# A nanobody against a Bdellovibrio coiled-coil protein

The binder covered a largely helical surface on a coiled coil domain-containing protein from Bdellovibrio, where aromatic and aliphatic side chains lay among charged and polar ones.

Target sequence: MKQILLSILLCFSLTAFATTKEEVQQKTSEAASAAAEYSKEQKEQFQKDMDAKLSSLKQEIADLKKSASEKTGEAQKEMKEKIKSLEAQQAELKKDLARLKKSSGKAWTEMKAGMSKAWDVLSQSYAKAKEEFKESK

Starting nanobody: EVQLVESGGGLVQPGRSLTLSCAASGFVFFFGVAGWYRQAPGKQRELVAAIDNDRTNYADSVKGRFTISRDNAKNSIYLQMNSLRPEDTALYYCAANRGFDSGGQDYWGQGTQVTVSS

Modelled complex:
């Protein structure tokens, strides 16, 4: 319960669709059609959000790579190896996003959940790497 | 380790403005959802404003008076508070989450006090 308010807020995509929830509940036949459209809007919003975050991460990794080129020796080698891993993970998640855009129904829901978890891990890995590289300067 | 450090709180007169800042280390604000919460004495902690990508959300009580923003280069978020009222008196917390879903770990700052009084 201590984290309920932040968790509710941090599901911003669900909040953005709150008004469509009321539209869905008005009529049985309109509700079925509106529910399909509501799901479509949720899909499009997640895809836009993930694409934006992946693009931003790609730029952040490129900046980190530039910083690594300014170091020498074992520190540079260690940074390059971690950067290569981050690049591979970012590229893999971008491929998964392309597959997600072609999926629907239960497959889409399962892929979305997996991608959300992968993003959490990837973003944490980047943040940790960035801090470690600051310390090795 | 994730650290969120707020600053900019203080004592101000009603009708004046104040800007809160929150700088992050170990967390990148653009990669998640971030925001400001407040807690007045004897009240529950409540959402004030949040930002995710280019979308913002505000509590009804502050809409039109407060503005959340993010500076990716400084890895910081801000809360511009205009037309302050005594009811805005509270401890303001910076908060963040890495996940798209609400199931990720939440991070909190220690808070900065805002007191609006004549």
């Amino acid at each position: 319960m201590k984290q309920i308010l932040l968790s509710i807020l941090l599901c911003f995509s669900l909040t953005a669709f709150a008004t469509t929830k009321e539209e869905v509940q008005q009529k049985t036949s309109e509700a079925a059609s509106a529910a399909a459209e509501y799901s479509k809007e949720q899909k499009e919003q997640f895809q836009k959000d993930m694409d934006a975050k992946l693009s931003s991460l790609k730029q952040e990794i490129a900046d980190l790579k530039k910083s690594a080129s300014e170091k020498t020796g074992e520190a540079q080698k260690e940074m390059k190896e971690k950067i290569k891993s981050l690049e591979a993970q970012q590229a893999e998640l971008k491929k998964d996003l392309a597959r997600l855009k072609k999926s629907s129904g239960k497959a889409w829901t399962e892929m979305k959940a997996g991608m959300s978890k992968a993003w959490d891990v990837l973003s944490q890995s980047y943040a940790k790497a960035k801090e470690e590289f600051k310390e090795s300067k | 380790e994730v650290q969120l450090v707020e600053s900019g709180g203080g004592l101000v007169q009603p009708g004046r403005s104040l800007t809160l800042s929150c700088a992050a280390s170990g967390f990148v604000f653009f990669f998640g959802v971030a925001g400001w919460y407040r807690q007045a004495p004897g009240k529950q902690r409540e959402l004030v404003a949040a930002i995710d990508n280019d979308r913002t959300n505000y509590a009804d009580s502050v809409k039109g008076r407060f503005t959340i923003s993010r500076d990716n280069a400084k890895n910081s978020i801000y809360l511009q508070m205009n037309s302050l009222r005594p009811e805005d008196t509270a401890l303001y917390y910076c908060a963040a989450n890495r996940g798209f879903d609400s199931g990720g770990q939440d991070y909190w700052g220690q808070g900065t006090q805002v007191t609006v009084s004549s």

All structures and binding effects here were computed, not measured, and may be mistaken. Residues are numbered sequentially along each chain, not by an antibody scheme. Each candidate carried one or two swaps in the binder and was compared with its parent, the best design up to that point.

## CDR1 and CDR2 along the helices

The first candidate, F31L, replaced a CDR1 phenylalanine lying against target S56, L57, E60, W119, S123 and Y126. With this swap, predicted binding rose sharply, and the candidate became the parent. Leucine kept target S56, L57, W119 and Y126, while a shifted pose gave binder G32 and F100 backbone hydrogen bonds to target K53 and S116, respectively. A smaller, still hydrophobic side chain probably let the loops settle better.

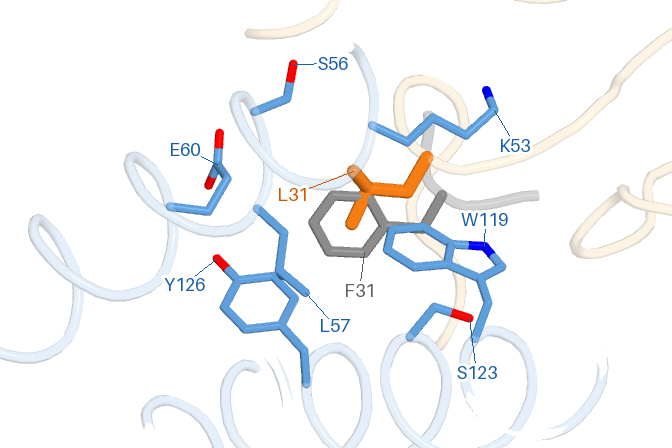
F31L, with the old side chain gray, the new one orange, and target residues including L57, W119 and Y126 blue. Throughout, dashed lines are the polar contacts of just the one model drawn; the description keeps to bonds found in a majority of the models.

N53W and R55S altered CDR2, where N53 hydrogen-bonded to target D49 and K53, and R55 formed a salt bridge with D49. Judged against the parent, the pair conferred greatly diminished predicted binding. The complex could not be modelled reliably, so lost polar bonds and tryptophan's bulk remained only possible causes.

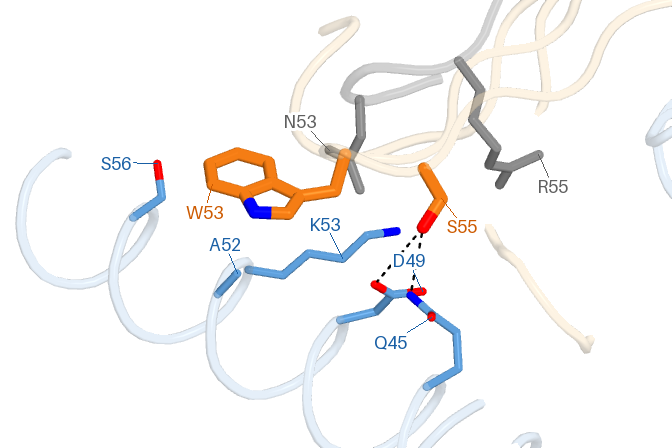
N53W and R55S, with target Q45, D49 and K53.

G32A added a methyl group to a CDR1 glycine whose backbone bonded to target K53. The variant was predicted to bind far worse. That bond disappeared, as did contacts from binder F100 and S102 to target S116, although binder R98 gained a salt bridge to target D120. The methyl may have disturbed how both loops sat.

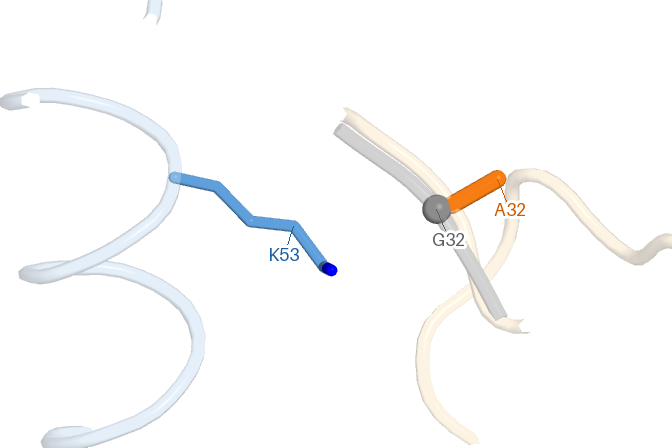
G32A beside target K53.

## The CDR3 loop and its neighbours

The next candidate combined G32A with R98Y, replacing a CDR3 arginine that lay against target D120, S123 and Q124. Carrying both, the binder was improved in predicted binding and became the parent. Tyrosine covered the same residues, and binder L31 gained contact with target S123 and a backbone bond to W119. Since G32A alone had been harmful, the rescue belonged to R98Y, perhaps because a flat ring suited this helix face in the shifted pose.

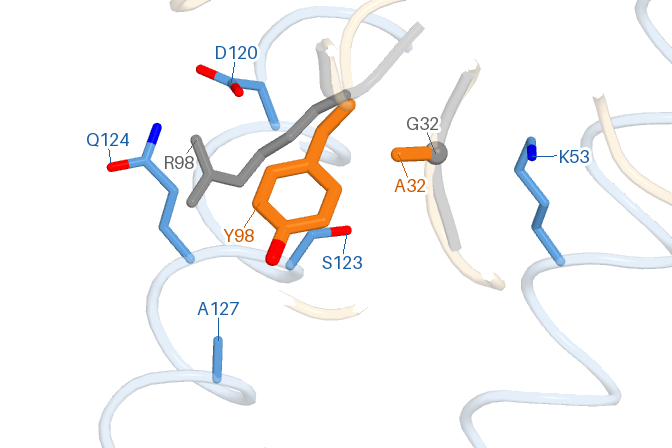
R98Y and G32A, with target K53, D120, S123 and Q124.

V33E and A34S changed a valine touching target F17 and an alanine with no lasting target contact. According to the structural model, binding was essentially unaffected, and the parent was retained. E33 only grazed target K53, while binder framework residue R45 reached target M1. The valine's contact therefore seemed dispensable.

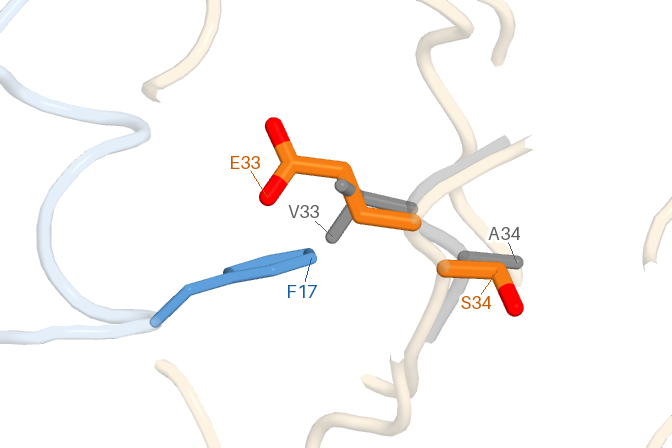
V33E and A34S near target F17.

G35D and D52K replaced a glycine with no steady partner on the target and an aspartate salt-bridged to target K53. They left the predicted hold far looser, with no dependable placement of the binder. Lysine facing lysine could have been repulsive, or aspartate at 35 could have strained the nanobody's fold.

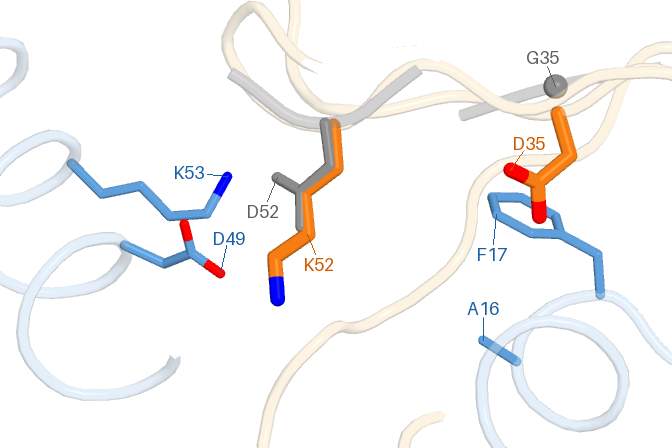
D52K and G35D laid onto the parent's pose, with target F17, D49 and K53.

D101F removed a CDR3 aspartate that hydrogen-bonded to target Y38 and paired with target K112. When this swap was made, predicted binding went down. Phenylalanine found no stable contact, so polar bonds were probably given up for nothing in return.

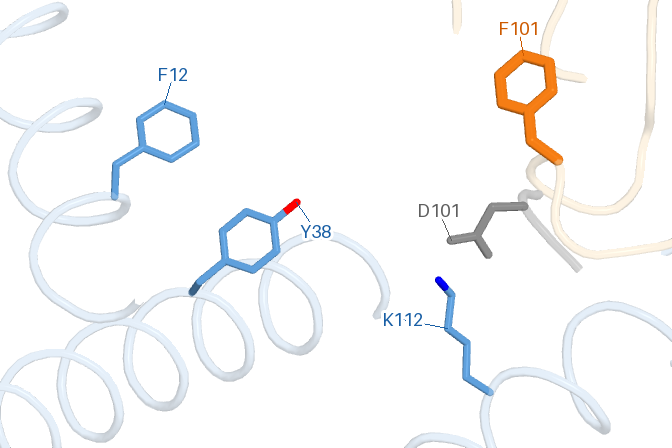
D101F with target F12, Y38 and K112.

F30V and V33E changed CDR1 residues resting on target S56 and E60, and on target F17, respectively. Relative to the parent, they conferred improved predicted binding, and both were carried forward. V30 kept target E60, while E33 only brushed F17. Binder G26 and A32 gained backbone bonds to target E131 and K53, although binder D101 lost its salt bridge. The earlier neutral result involving V33E suggested that trimming residue 30 mattered more, but neither swap was tested alone.

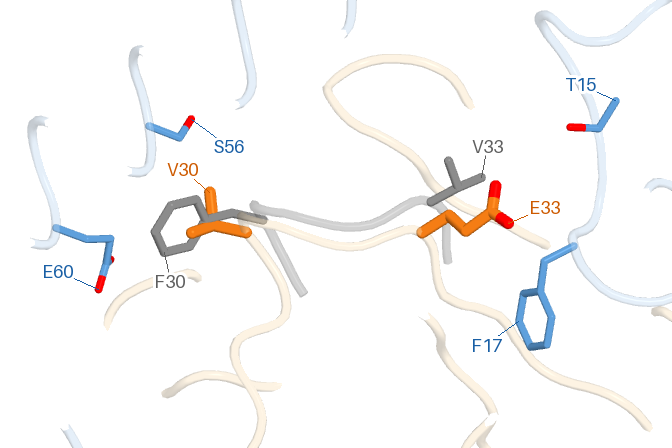
F30V and V33E, with target F17, S56 and E60.

## Around target W119

R55H and Y98E replaced the arginine paired with target D49 and the tyrosine lying on target S123 and Q124. This variant was predicted to bind much worse, and no trustworthy pose emerged. A weakened positive charge near target D49 and a new negative one near target D120 were both plausible liabilities.

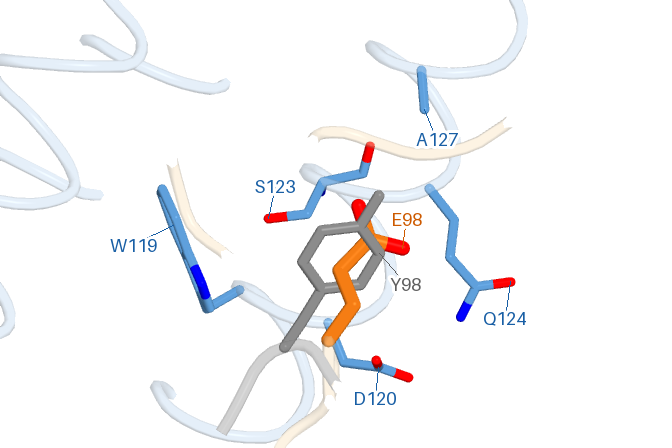
Y98E laid onto the parent's pose, with target D120, S123 and Q124.

F27I and F100I exchanged two rings: F27 skimmed target A127, whereas F100 nestled among target F46, D49, M50, K53, S116 and W119. With both isoleucines, the binder was impaired in predicted binding. I27 stayed peripheral, while I100 lost target D49 and S116, along with backbone bonds to K112 and S116. Position 100 was the likelier cause, since a short, branched side chain cannot span what a ring does.

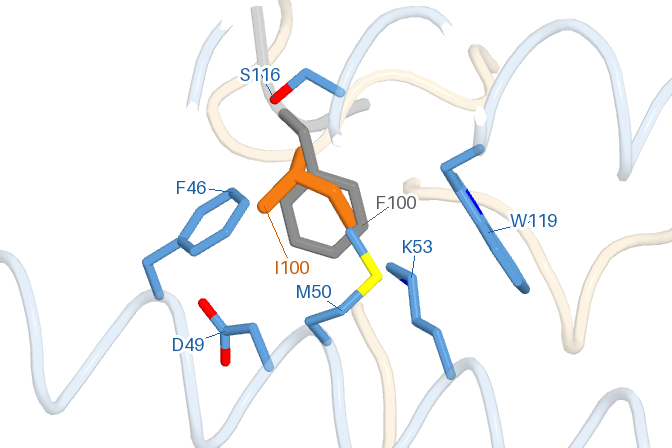
F100I among target F46, M50, K53 and W119.

L31T and G35F altered the leucine contacting target S56, L57, W119, S123 and Y126, and the non-contacting glycine. In the model, they greatly decreased binding. Threonine retained only target L57 and W119, and F35 made no lasting contact. Threonine was probably too short and polar for this patch, though bulk at 35 may also have hurt.

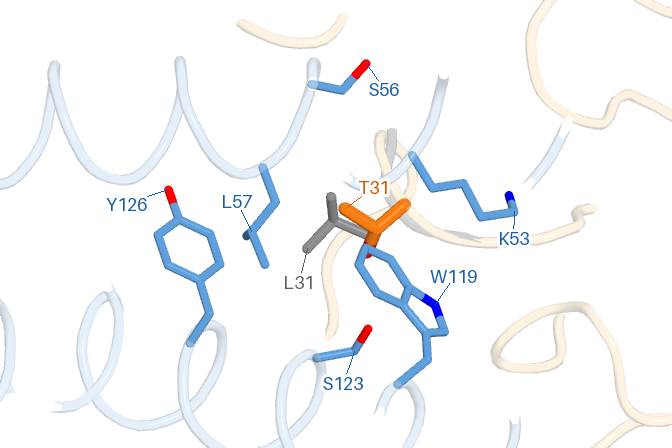
L31T with target L57, W119, S123 and Y126.

L31D and R55N changed the same leucine and the arginine bridging to target D49. They left the expected grip much looser, and the binder's position was uncertain. Burying a carboxylate beside target L57 and W119 would probably be costly, but its effect could not be separated from the loss of arginine.

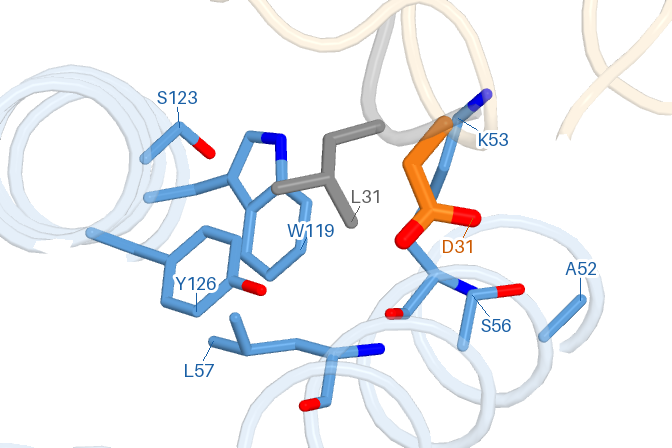
L31D laid onto the parent's pose, with target L57, W119 and Y126.

## Facing target D49 and D120

R55E and Y98V again replaced the partners of target D49 and of target S123 and Q124. With these swaps, computed binding fell steeply. E55 scarcely reached target K48, and V98 made only glancing contact with target D120 and S123. Charge reversal near an aspartate and loss of the ring's broad surface could each have contributed.

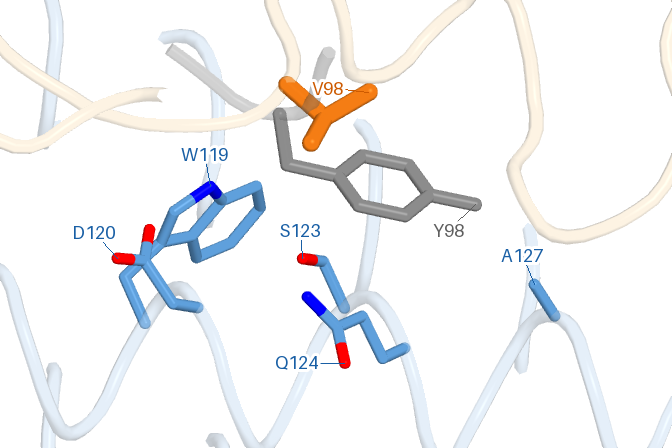
Y98V with target D120, S123 and Q124.

Y98E by itself exchanged the ring on target S123 and Q124 for a carboxylate. Set against the parent, it conferred far weaker predicted binding. Glutamate hydrogen-bonded to target Q124, but both it and binder D101 sat close to target D120, suggesting repulsion. This swap alone could have accounted for the earlier result with R55H.

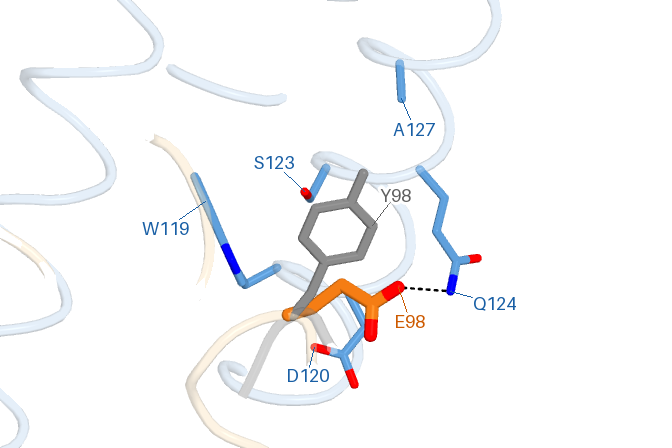
Y98E with target W119, D120 and Q124.

G35A and R55K changed the non-contacting glycine and the arginine paired with target D49. The variant was predicted to bind about as well, and the parent stayed. A35 made no steady contact, and K55 merely brushed target Q45. The salt bridge thus appeared dispensable, at least while a positive charge remained nearby.

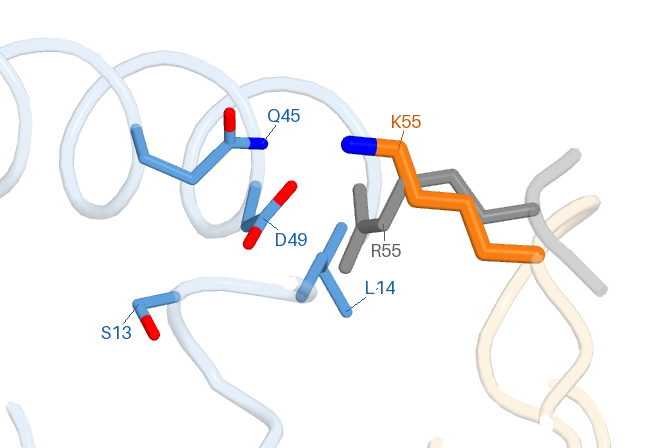
R55K near target Q45 and D49.

E33P and R55G replaced a glutamate lightly touching target F17 and the same arginine. Bearing both, the binder was severely impaired in predicted binding and could not be placed with confidence. No contacts were available to explain this, although proline's rigidity or the lost positive charge might have been responsible.

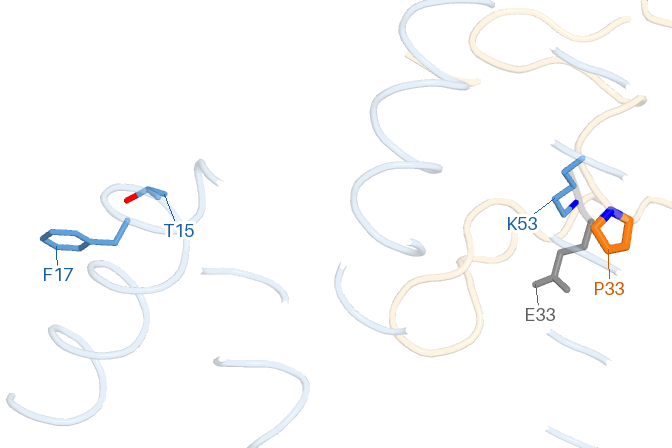
E33P with target T15, F17 and K53.

## The interface as a whole

The best design carried F30V, F31L, G32A, V33E and R98Y, and was predicted to bind far better than the starting nanobody.

Final sequence: EVQLVESGGGLVQPGRSLTLSCAASGFVFVLAEAGWYRQAPGKQRELVAAIDNDRTNYADSVKGRFTISRDNAKNSIYLQMNSLRPEDTALYYCAANYGFDSGGQDYWGQGTQVTVSS

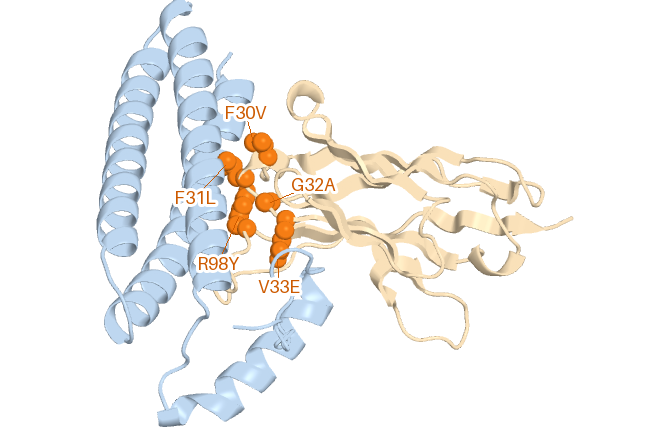
The final complex, with the target pale blue, the binder pale orange, and side chains that differ from the start as orange spheres.

The predictions favored a hydrophobic centre built from binder positions 31, 98 and 100. Leucine at 31 suited target L57, W119 and Y126; tyrosine at 98 covered target S123 and Q124; and phenylalanine at 100 filled the site around target F46, M50 and W119. Valine at 30 was favored in company with E33, and alanine at 32 only alongside Y98.

Around that centre, the predictions supported keeping binder D52 and N53 as polar partners for target K53, and a positive residue at 55 near target D49, although this evidence came from paired swaps. Aspartate was preferred to phenylalanine at 101. The clearest thing to avoid was negative charge at 98, beside target D120. Less certainly, the predictions disfavored short polar residues at 31, small branched replacements for the rings at 98 and 100, and bulky or charged residues at 35.